# Fitting a nanobody to a Streptomyces peptide carrier protein

The surface covered by this nanobody was made of helical stretches and adjoining loops of a peptide carrier protein from Streptomyces. It offered a hydrophobic patch, bordered by a run of acidic residues and by the protein's C-terminal tail.

Target sequence: MSVPASVPASVPSAGPAAAQHTEHSVESLSGWLADRIALYLKRSPAEIVPSVPLAEYGLDSVAALSLCGDIEEDFDLVLEPTVAWDYPTVDALAGHLVEELRALARDAR

Starting nanobody: QLQLVESGGGLVQAGGSMRLSCAASRNLGYMRMGWHRQAPGKQRELVAKIIFDITNYADSVKGRFTISRDNTKNTVYLQMNSLKVEDTAVYYCAAEFRRSGETYWGQGTQVTVSS

Co-folded model of the target and the binder:
Amino acid sequence: MSVPASVPASVPSAGPAAAQHTEHSVESLSGWLADRIALYLKRSPAEIVPSVPLAEYGLDSVAALSLCGDIEEDFDLVLEPTVAWDYPTVDALAGHLVEELRALARDAR
Amino acid sequence: QLQLVESGGGLVQAGGSMRLSCAASRNLGYMRMGWHRQAPGKQRELVAKIIFDITNYADSVKGRFTISRDNTKNTVYLQMNSLKVEDTAVYYCAAEFRRSGETYWGQGTQVTVSS
């Protein structure tokens, strides 16, 4: 198996603007996720802590599937069926989704 | 059925600015939208792409062009600054649906940069 094209954890020549865009994208997507999850749980978005596993909020499998469907539709993504288990917090999921979106944005097509 | 309508093209002097708009007939969420251009006798080329709030640009326009999205108006924009004669082309808006493989194109708007 070839090593996936990995971006080094630090990109020393990226410059401040690129790093700021990545941070803003993760923050924005985390907000979107928190808002959507809060709707499914019938809670305020402020109650959703991005570092806490979603299962601890009682997000059931129906809501998790609905969330994945919303993500796929709004962002035109194809998600692995295991994504909510692989990235079980708002922060982890947002980070993963931003990586997917950045890869799509770099595609010449 | 999706329709894309470009507007804002025209004649502009080199060094000038122009903003193109692409109005979609329905809400597209945060999906992949882009601007392409085709100069006479050349192949259509990608100019700018936006997915969510993440953007990418052709090297020839980086620093001069900015793509943006206003979902409240179902509209994508291309702000073109420091225009060069080489930017003369028909500019096309595109919406790409990766999951279905469909791509929708507008009819294009002419941009002409005079020296």

Every structure and binding effect described here was predicted by computation, not measured. Residues are numbered sequentially along each chain, without an antibody numbering scheme. At each step, a script made substitutions in the best design so far, called the parent.

At the start, the binder's CDR2 laid I51, F52 and I54 across the hydrophobic patch, which included target L29, F75, L101 and L104. CDR1 made backbone hydrogen bonds with target D74, while R98 and R99 of CDR3 met the target loop from D76 to V78.

## 1. Position 98

Substituting R to L at position 98 had a strongly negative predicted effect. In the parent, this CDR3 arginine lay against target L104 and hydrogen-bonded through its backbone to target D76. Leucine could in principle have done both, yet the variant could not be placed reliably. The site may prefer a side chain with some polar character.

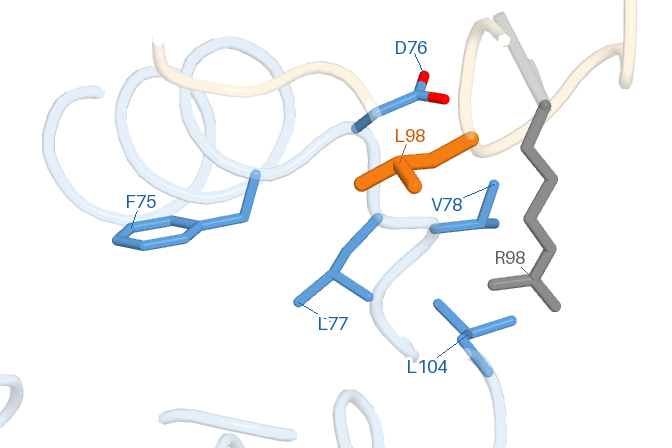
R to L at position 98 is overlaid on the parent's pose, with the old side chain gray, the new one orange and target residues, including D76 and L104, blue. Here and below, any dashes link polar atoms that lie close in one sampled model; the text follows the consensus of the predictions, so the two can differ.

## 2. Positions 53 and 98

With D to I at position 53 and R to Y at position 98, the design ranked far higher and became the parent. In CDR2, isoleucine gave up the aspartate's hydrogen bond to target S25 and rested against both H24 and S25 of that helix. Tyrosine preserved the arginine's contacts with target D76 and L104. Elsewhere, binder R32 gained a hydrogen bond to the target's L104 backbone and a salt bridge to its D107, and binder R99 paired with target E73. Extra nonpolar contact may have helped, but the two substitutions were not separated.

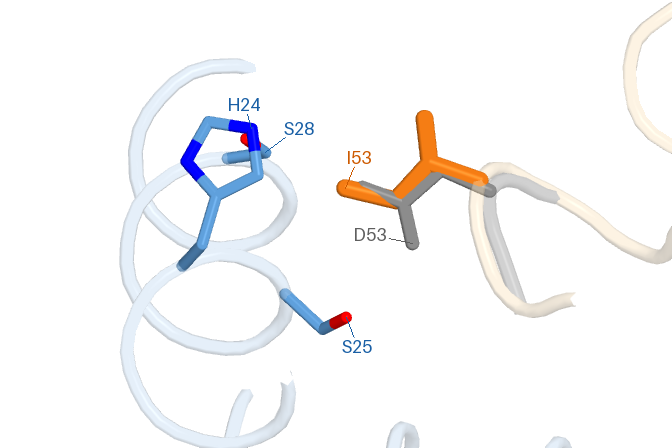
D to I at position 53 is shown with target H24, S25 and S28.

## 3. Positions 29, 31 and 52

The combination of G to H at position 29, M to H at position 31 and F to D at position 52 came out far behind in the prediction. In the parent's CDR1, G29 grazed target D74, and M31 met target D74 and D76. Binder F52 sat among target S28, L29, F75 and L101. No dependable pose emerged for the variant. Burying a carboxylate among those largely nonpolar residues would be costly, although the histidines may have contributed.

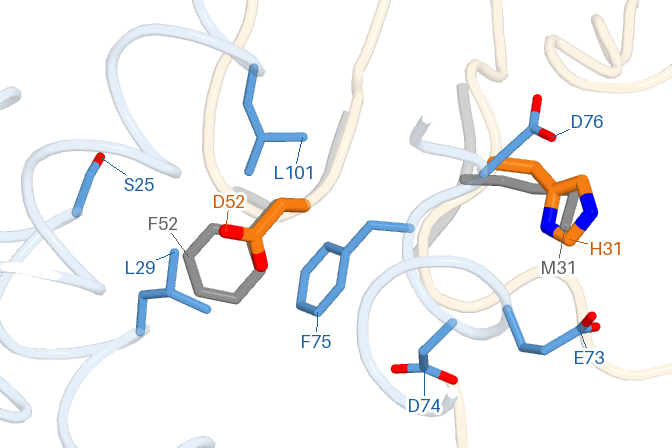
F to D at position 52 and M to H at position 31 are overlaid on the parent's pose near target L29, D74, F75 and L101.

## 4. Positions 28, 51 and 53

L to N at position 28, I to V at position 51 and I to R at position 53 together made the design much less likely to bind, by the model. Binder L28 had only brushed target D74, whereas I51 had covered target L101, L104 and A105, and I53 had met target H24 and S25. The variant's placement was uncertain, so the loss could not be traced to any one change.

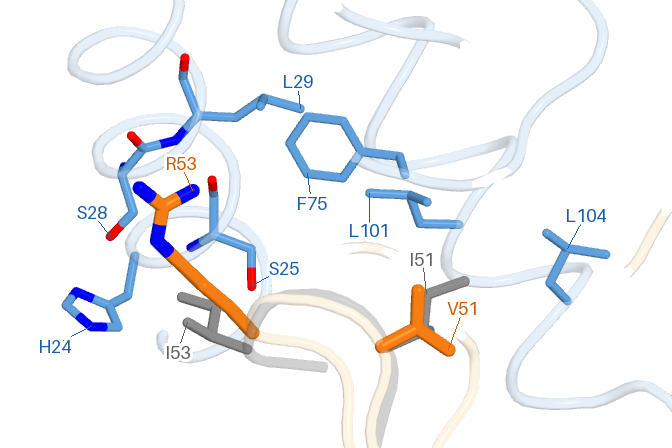
I to V at position 51 and I to R at position 53 are overlaid on the parent's pose beside target H24, S25, L101 and L104.

## 5. Position 32

For R to P at position 32, the predicted effect was positive, and the proline was carried forward. This CDR1 residue lost its hydrogen bond to target L104 and salt bridge to target D107, settling against target D76 instead. The backbone bonds from binder Y30 and M31 to target D74 also went, as did the salt bridge from binder R99 to target E73. In exchange, binder L46, N56 and R99 gained contact with target A108, R106 and E72, respectively. Proline restricts the backbone, so it may have favored a different seating that outweighed the lost polar bonds.

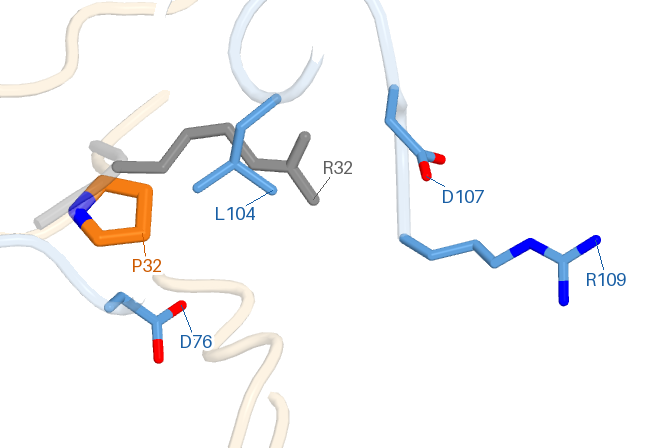
R to P at position 32 is shown with target D76, L104, D107 and R109.

## 6. Position 99

The variant with R to Y at position 99 underperformed badly in silico. The arginine had stretched along target E72, D76 and L77, with a backbone hydrogen bond to D76, while the tyrosine variant found no convincing placement. A flexible, positively charged side chain probably suited this acidic border better than a neutral ring.

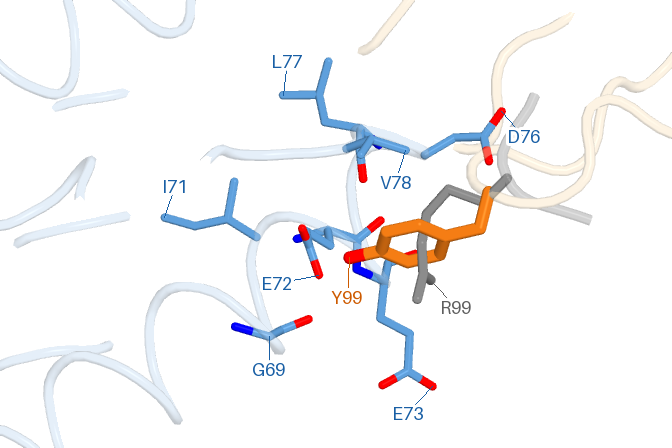
R to Y at position 99 is overlaid on the parent's pose near target E72, E73, D76 and L77.

## 7. Position 52

After F to L at position 52, the design ranked far lower. The phenyl ring had joined target S28, L29, F75 and L101, drawn from three helical stretches, and without it the complex could not be modelled with confidence. Since leucine is also hydrophobic, the ring's size and flat shape appeared to matter.

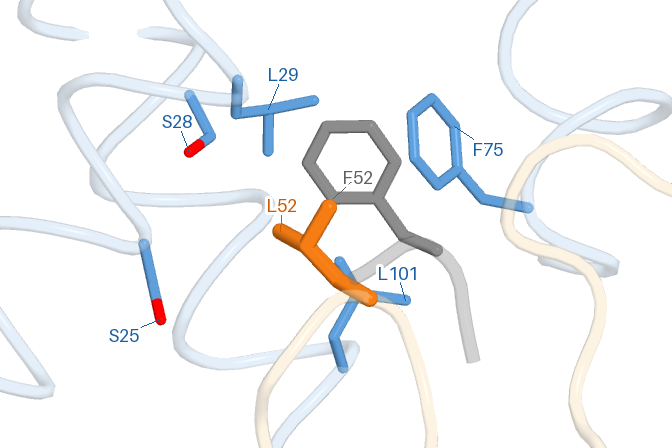
F to L at position 52 is shown among target S28, L29, F75 and L101.

## 8. Positions 97, 98 and 99

F to P at position 97, Y to M at position 98 and R to K at position 99 had a large negative predicted effect. Binder F97 had scarcely reached target D76, but Y98 had leaned on target V78 and L104, and both Y98 and R99 had backbone bonds to D76. The variant had no trustworthy pose. Keeping the positive charge was not enough here, perhaps because proline distorted CDR3.

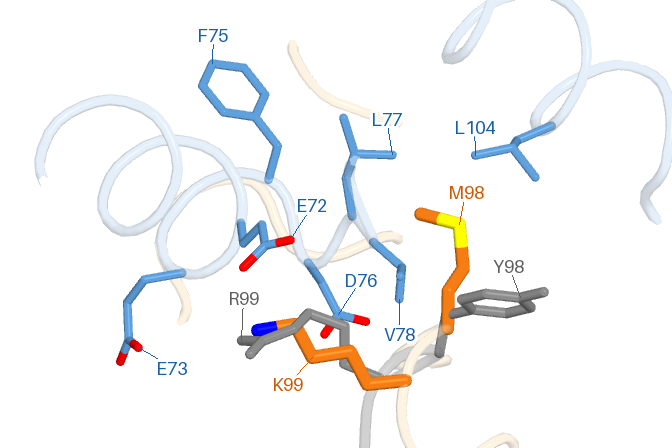
R to K at position 99 and Y to M at position 98 are shown with target E72, D76, V78 and L104.

## 9. Positions 54 and 99

Pairing I to Y at position 54 with R to N at position 99 left the design far behind in the prediction. Tyrosine added a hydrogen bond to target S25 and traded target V98 for A105. Asparagine hydrogen-bonded to target D76 and L77 but no longer reached E72. Binder K49 also lost its bond to the target's D107 backbone. The new hydrogen bonds did not compensate, possibly because a positive charge had left the acidic border.

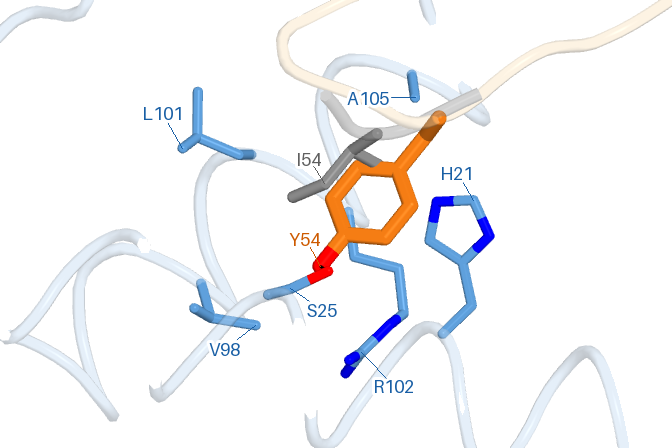
I to Y at position 54 is shown with target S25, V98, L101, R102 and A105.

## 10. Positions 52, 96 and 99

With F to L at position 52, E to L at position 96 and R to S at position 99, binding became much less likely, by the model. Binder E96 had only skimmed target D76, A108 and R109, but the other changes removed the ring from the hydrophobic patch and the arginine from the acidic border. No reliable complex resulted. The leucine at 52 had been enough to do that in step 7.

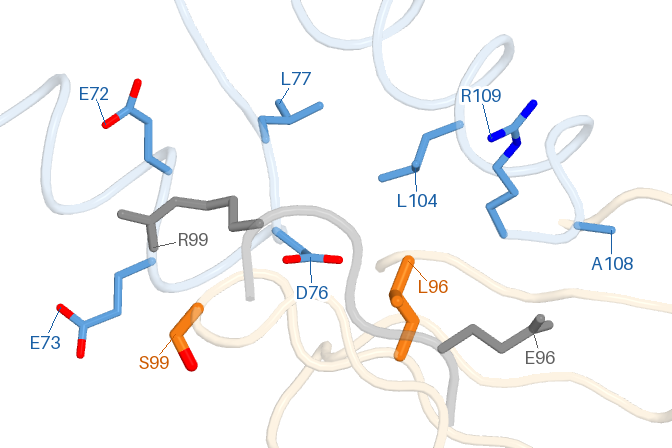
R to S at position 99 and E to L at position 96 are overlaid on the parent's pose near target E72, D76 and R109.

## 11. Position 51

Changing I to F at position 51 ranked the design much lower. The ring kept target L104 and A105 but exchanged L101 for A108. Binder K49 and N56 both lost contact with target A105, and K49 lost its bond to target D107. The extra bulk probably disturbed the seating of CDR2, and restored CDR1 bonds to target D74 did not make up for it.

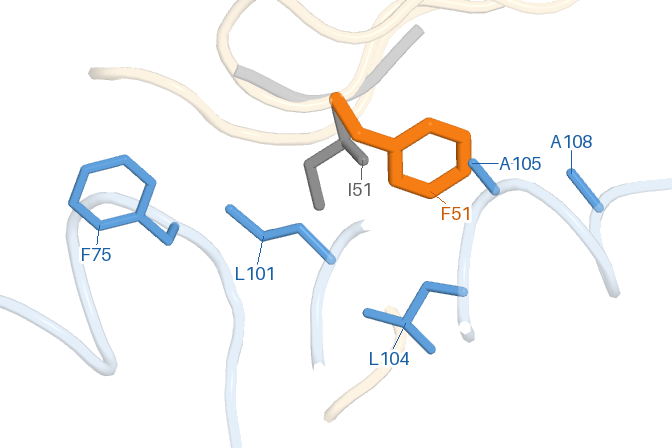
I to F at position 51 is shown with target L101, L104, A105 and A108.

## 12. Positions 52 and 98

F to M at position 52, together with Y to R at position 98, underperformed by a wide margin in silico. Methionine kept target S28, L29 and F75 but missed L101. Arginine kept target D76 and L104 but missed V78. Thinner packing at either site could explain the drop, which came despite a new salt bridge from binder E96 to target R109.

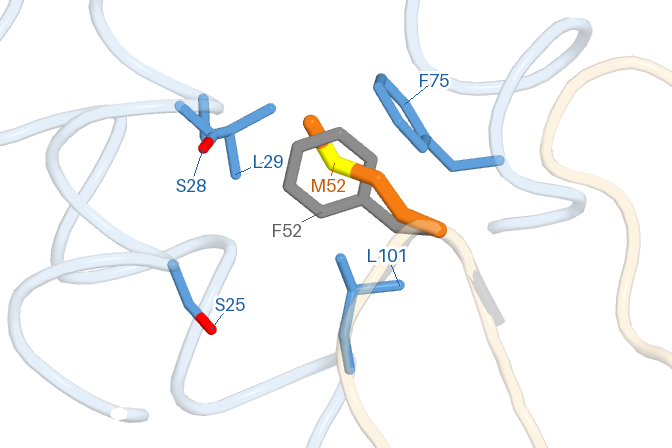
F to M at position 52 is shown among target S28, L29, F75 and L101.

## 13. Positions 51, 96 and 98

The combination of I to V at position 51, E to N at position 96 and Y to N at position 98 came out ahead in the prediction, and all three entered the parent. Valine held target L104 and A105 while releasing L101, and N96 settled against target R109. Binder N98 gave up target V78 but kept L104 and its backbone bond to D76, adding a hydrogen bond to that residue's main chain. A short amide may suit this loop, though no substitution was tested alone.

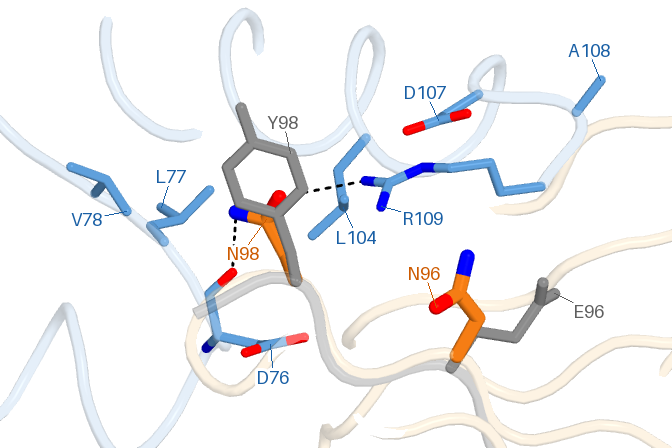
Y to N at position 98 and E to N at position 96 are shown with target D76, V78, L104 and R109.

## 14. Positions 30, 31 and 54

For Y to W at position 30, M to I at position 31 and I to L at position 54, the predicted effect was negative. Tryptophan stayed on target F75 and added D74, isoleucine stayed on target D76, and leucine swapped target V98 for H21. Binder R99 gained salt bridges, but binder P32, N56 and N96 lost contact with target D76, R106 and R109, respectively. These mixed changes offered no clear explanation.

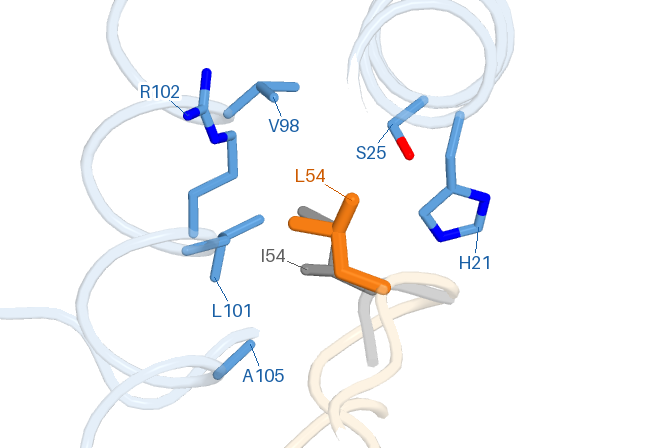
I to L at position 54 is shown with target H21, S25, V98 and L101.

## 15. Position 96

The design carrying N to D at position 96 ranked lower. Aspartate stayed against target R109 and formed a salt bridge with it, while binder I54 and N56 lost target V98 and R106, respectively. An ion pair at a probably mobile chain end may have repaid too little of the cost of desolvating the charge.

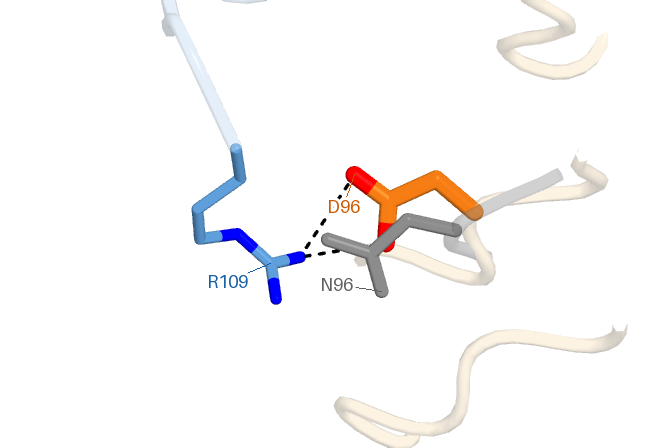
N to D at position 96 is shown beside target R109.

## 16. Positions 51, 52 and 96

V to A at position 51, F to L at position 52 and N to S at position 96 put the design far behind in the prediction. All three shrank side chains that had touched the target, the first two on the hydrophobic patch and the third at R109. The variant could not be positioned confidently, consistent with the earlier results for leucine at 52.

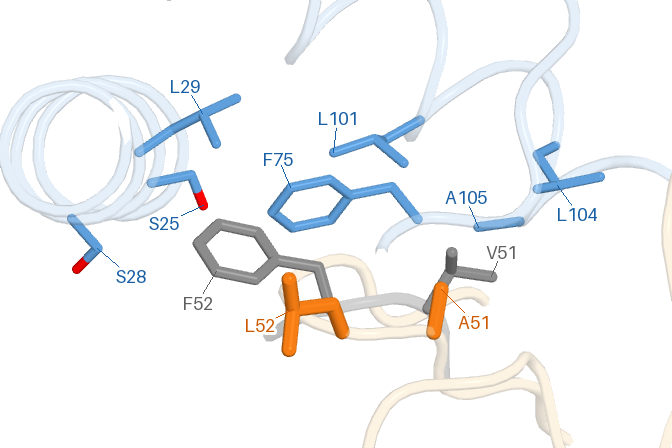
F to L at position 52 and V to A at position 51 are overlaid on the parent's pose near target L29, F75, L101 and L104.

## 17. Position 52

F to H at position 52 made the nanobody far less likely to bind, by the model. Histidine retained target L29, F75 and L101 and hydrogen-bonded to target S28. The contacts looked similar, so the likely cost was placing a smaller, more polar ring in nonpolar surroundings.

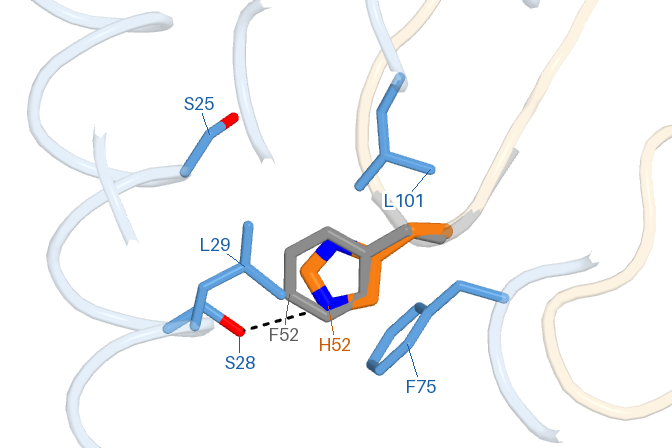
F to H at position 52 is shown among target S28, L29, F75 and L101.

## 18. Position 30

With Y to N at position 30, the design ranked about level with the parent, which was retained. Both side chains rested on target F75, suggesting that this CDR1 contact did not require an aromatic ring.

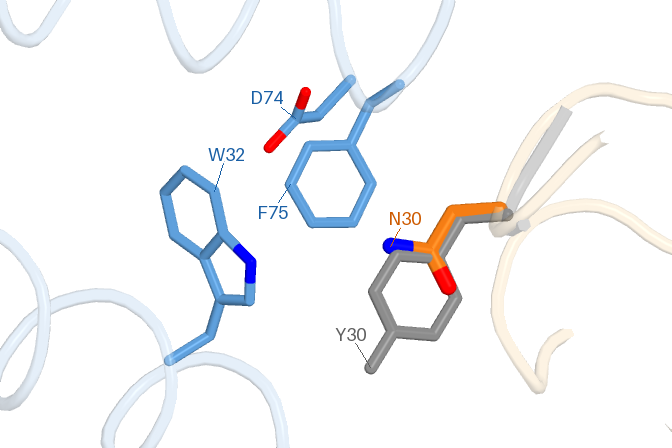
Y to N at position 30 is shown with target W32, D74 and F75.

## The final design and the target's preferences

The best design was the one from step 13, which ranked far higher than the start and had a confidently predicted interface. It carried R to P at position 32, I to V at position 51, D to I at position 53, E to N at position 96 and R to N, by way of Y, at position 98.

Final nanobody: QLQLVESGGGLVQAGGSMRLSCAASRNLGYMPMGWHRQAPGKQRELVAKIVFIITNYADSVKGRFTISRDNTKNTVYLQMNSLKVEDTAVYYCAANFNRSGETYWGQGTQVTVSS

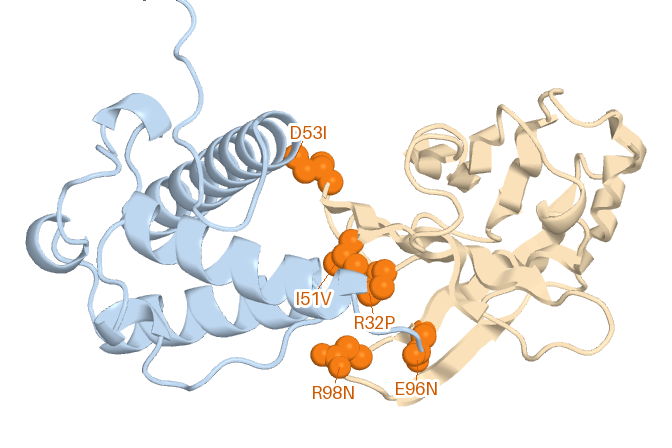
The final complex is shown with the target pale blue, the binder pale orange and the side chains that differ from the start as orange spheres.

The predictions favored a hydrophobic CDR2 centered on phenylalanine at 52, set against target L29, F75 and L101. Around it, the better designs had valine or isoleucine at 51 and isoleucines at 53 and 54. At the acidic border, they had arginine at 99, proline at 32 and a side chain with a polar group at 98, finally asparagine. Toward the target's tail, binder K49 and N56 maintained contact, and neutral asparagine was preferred to aspartate at 96. Position 30 accepted either tyrosine or asparagine.

The predictions disfavored every tested replacement of binder F52 or R99, though several came only in combination, as well as phenylalanine at 51 and leucine at 98. They also argued against giving up close nonpolar packing merely to gain a hydrogen bond or salt bridge.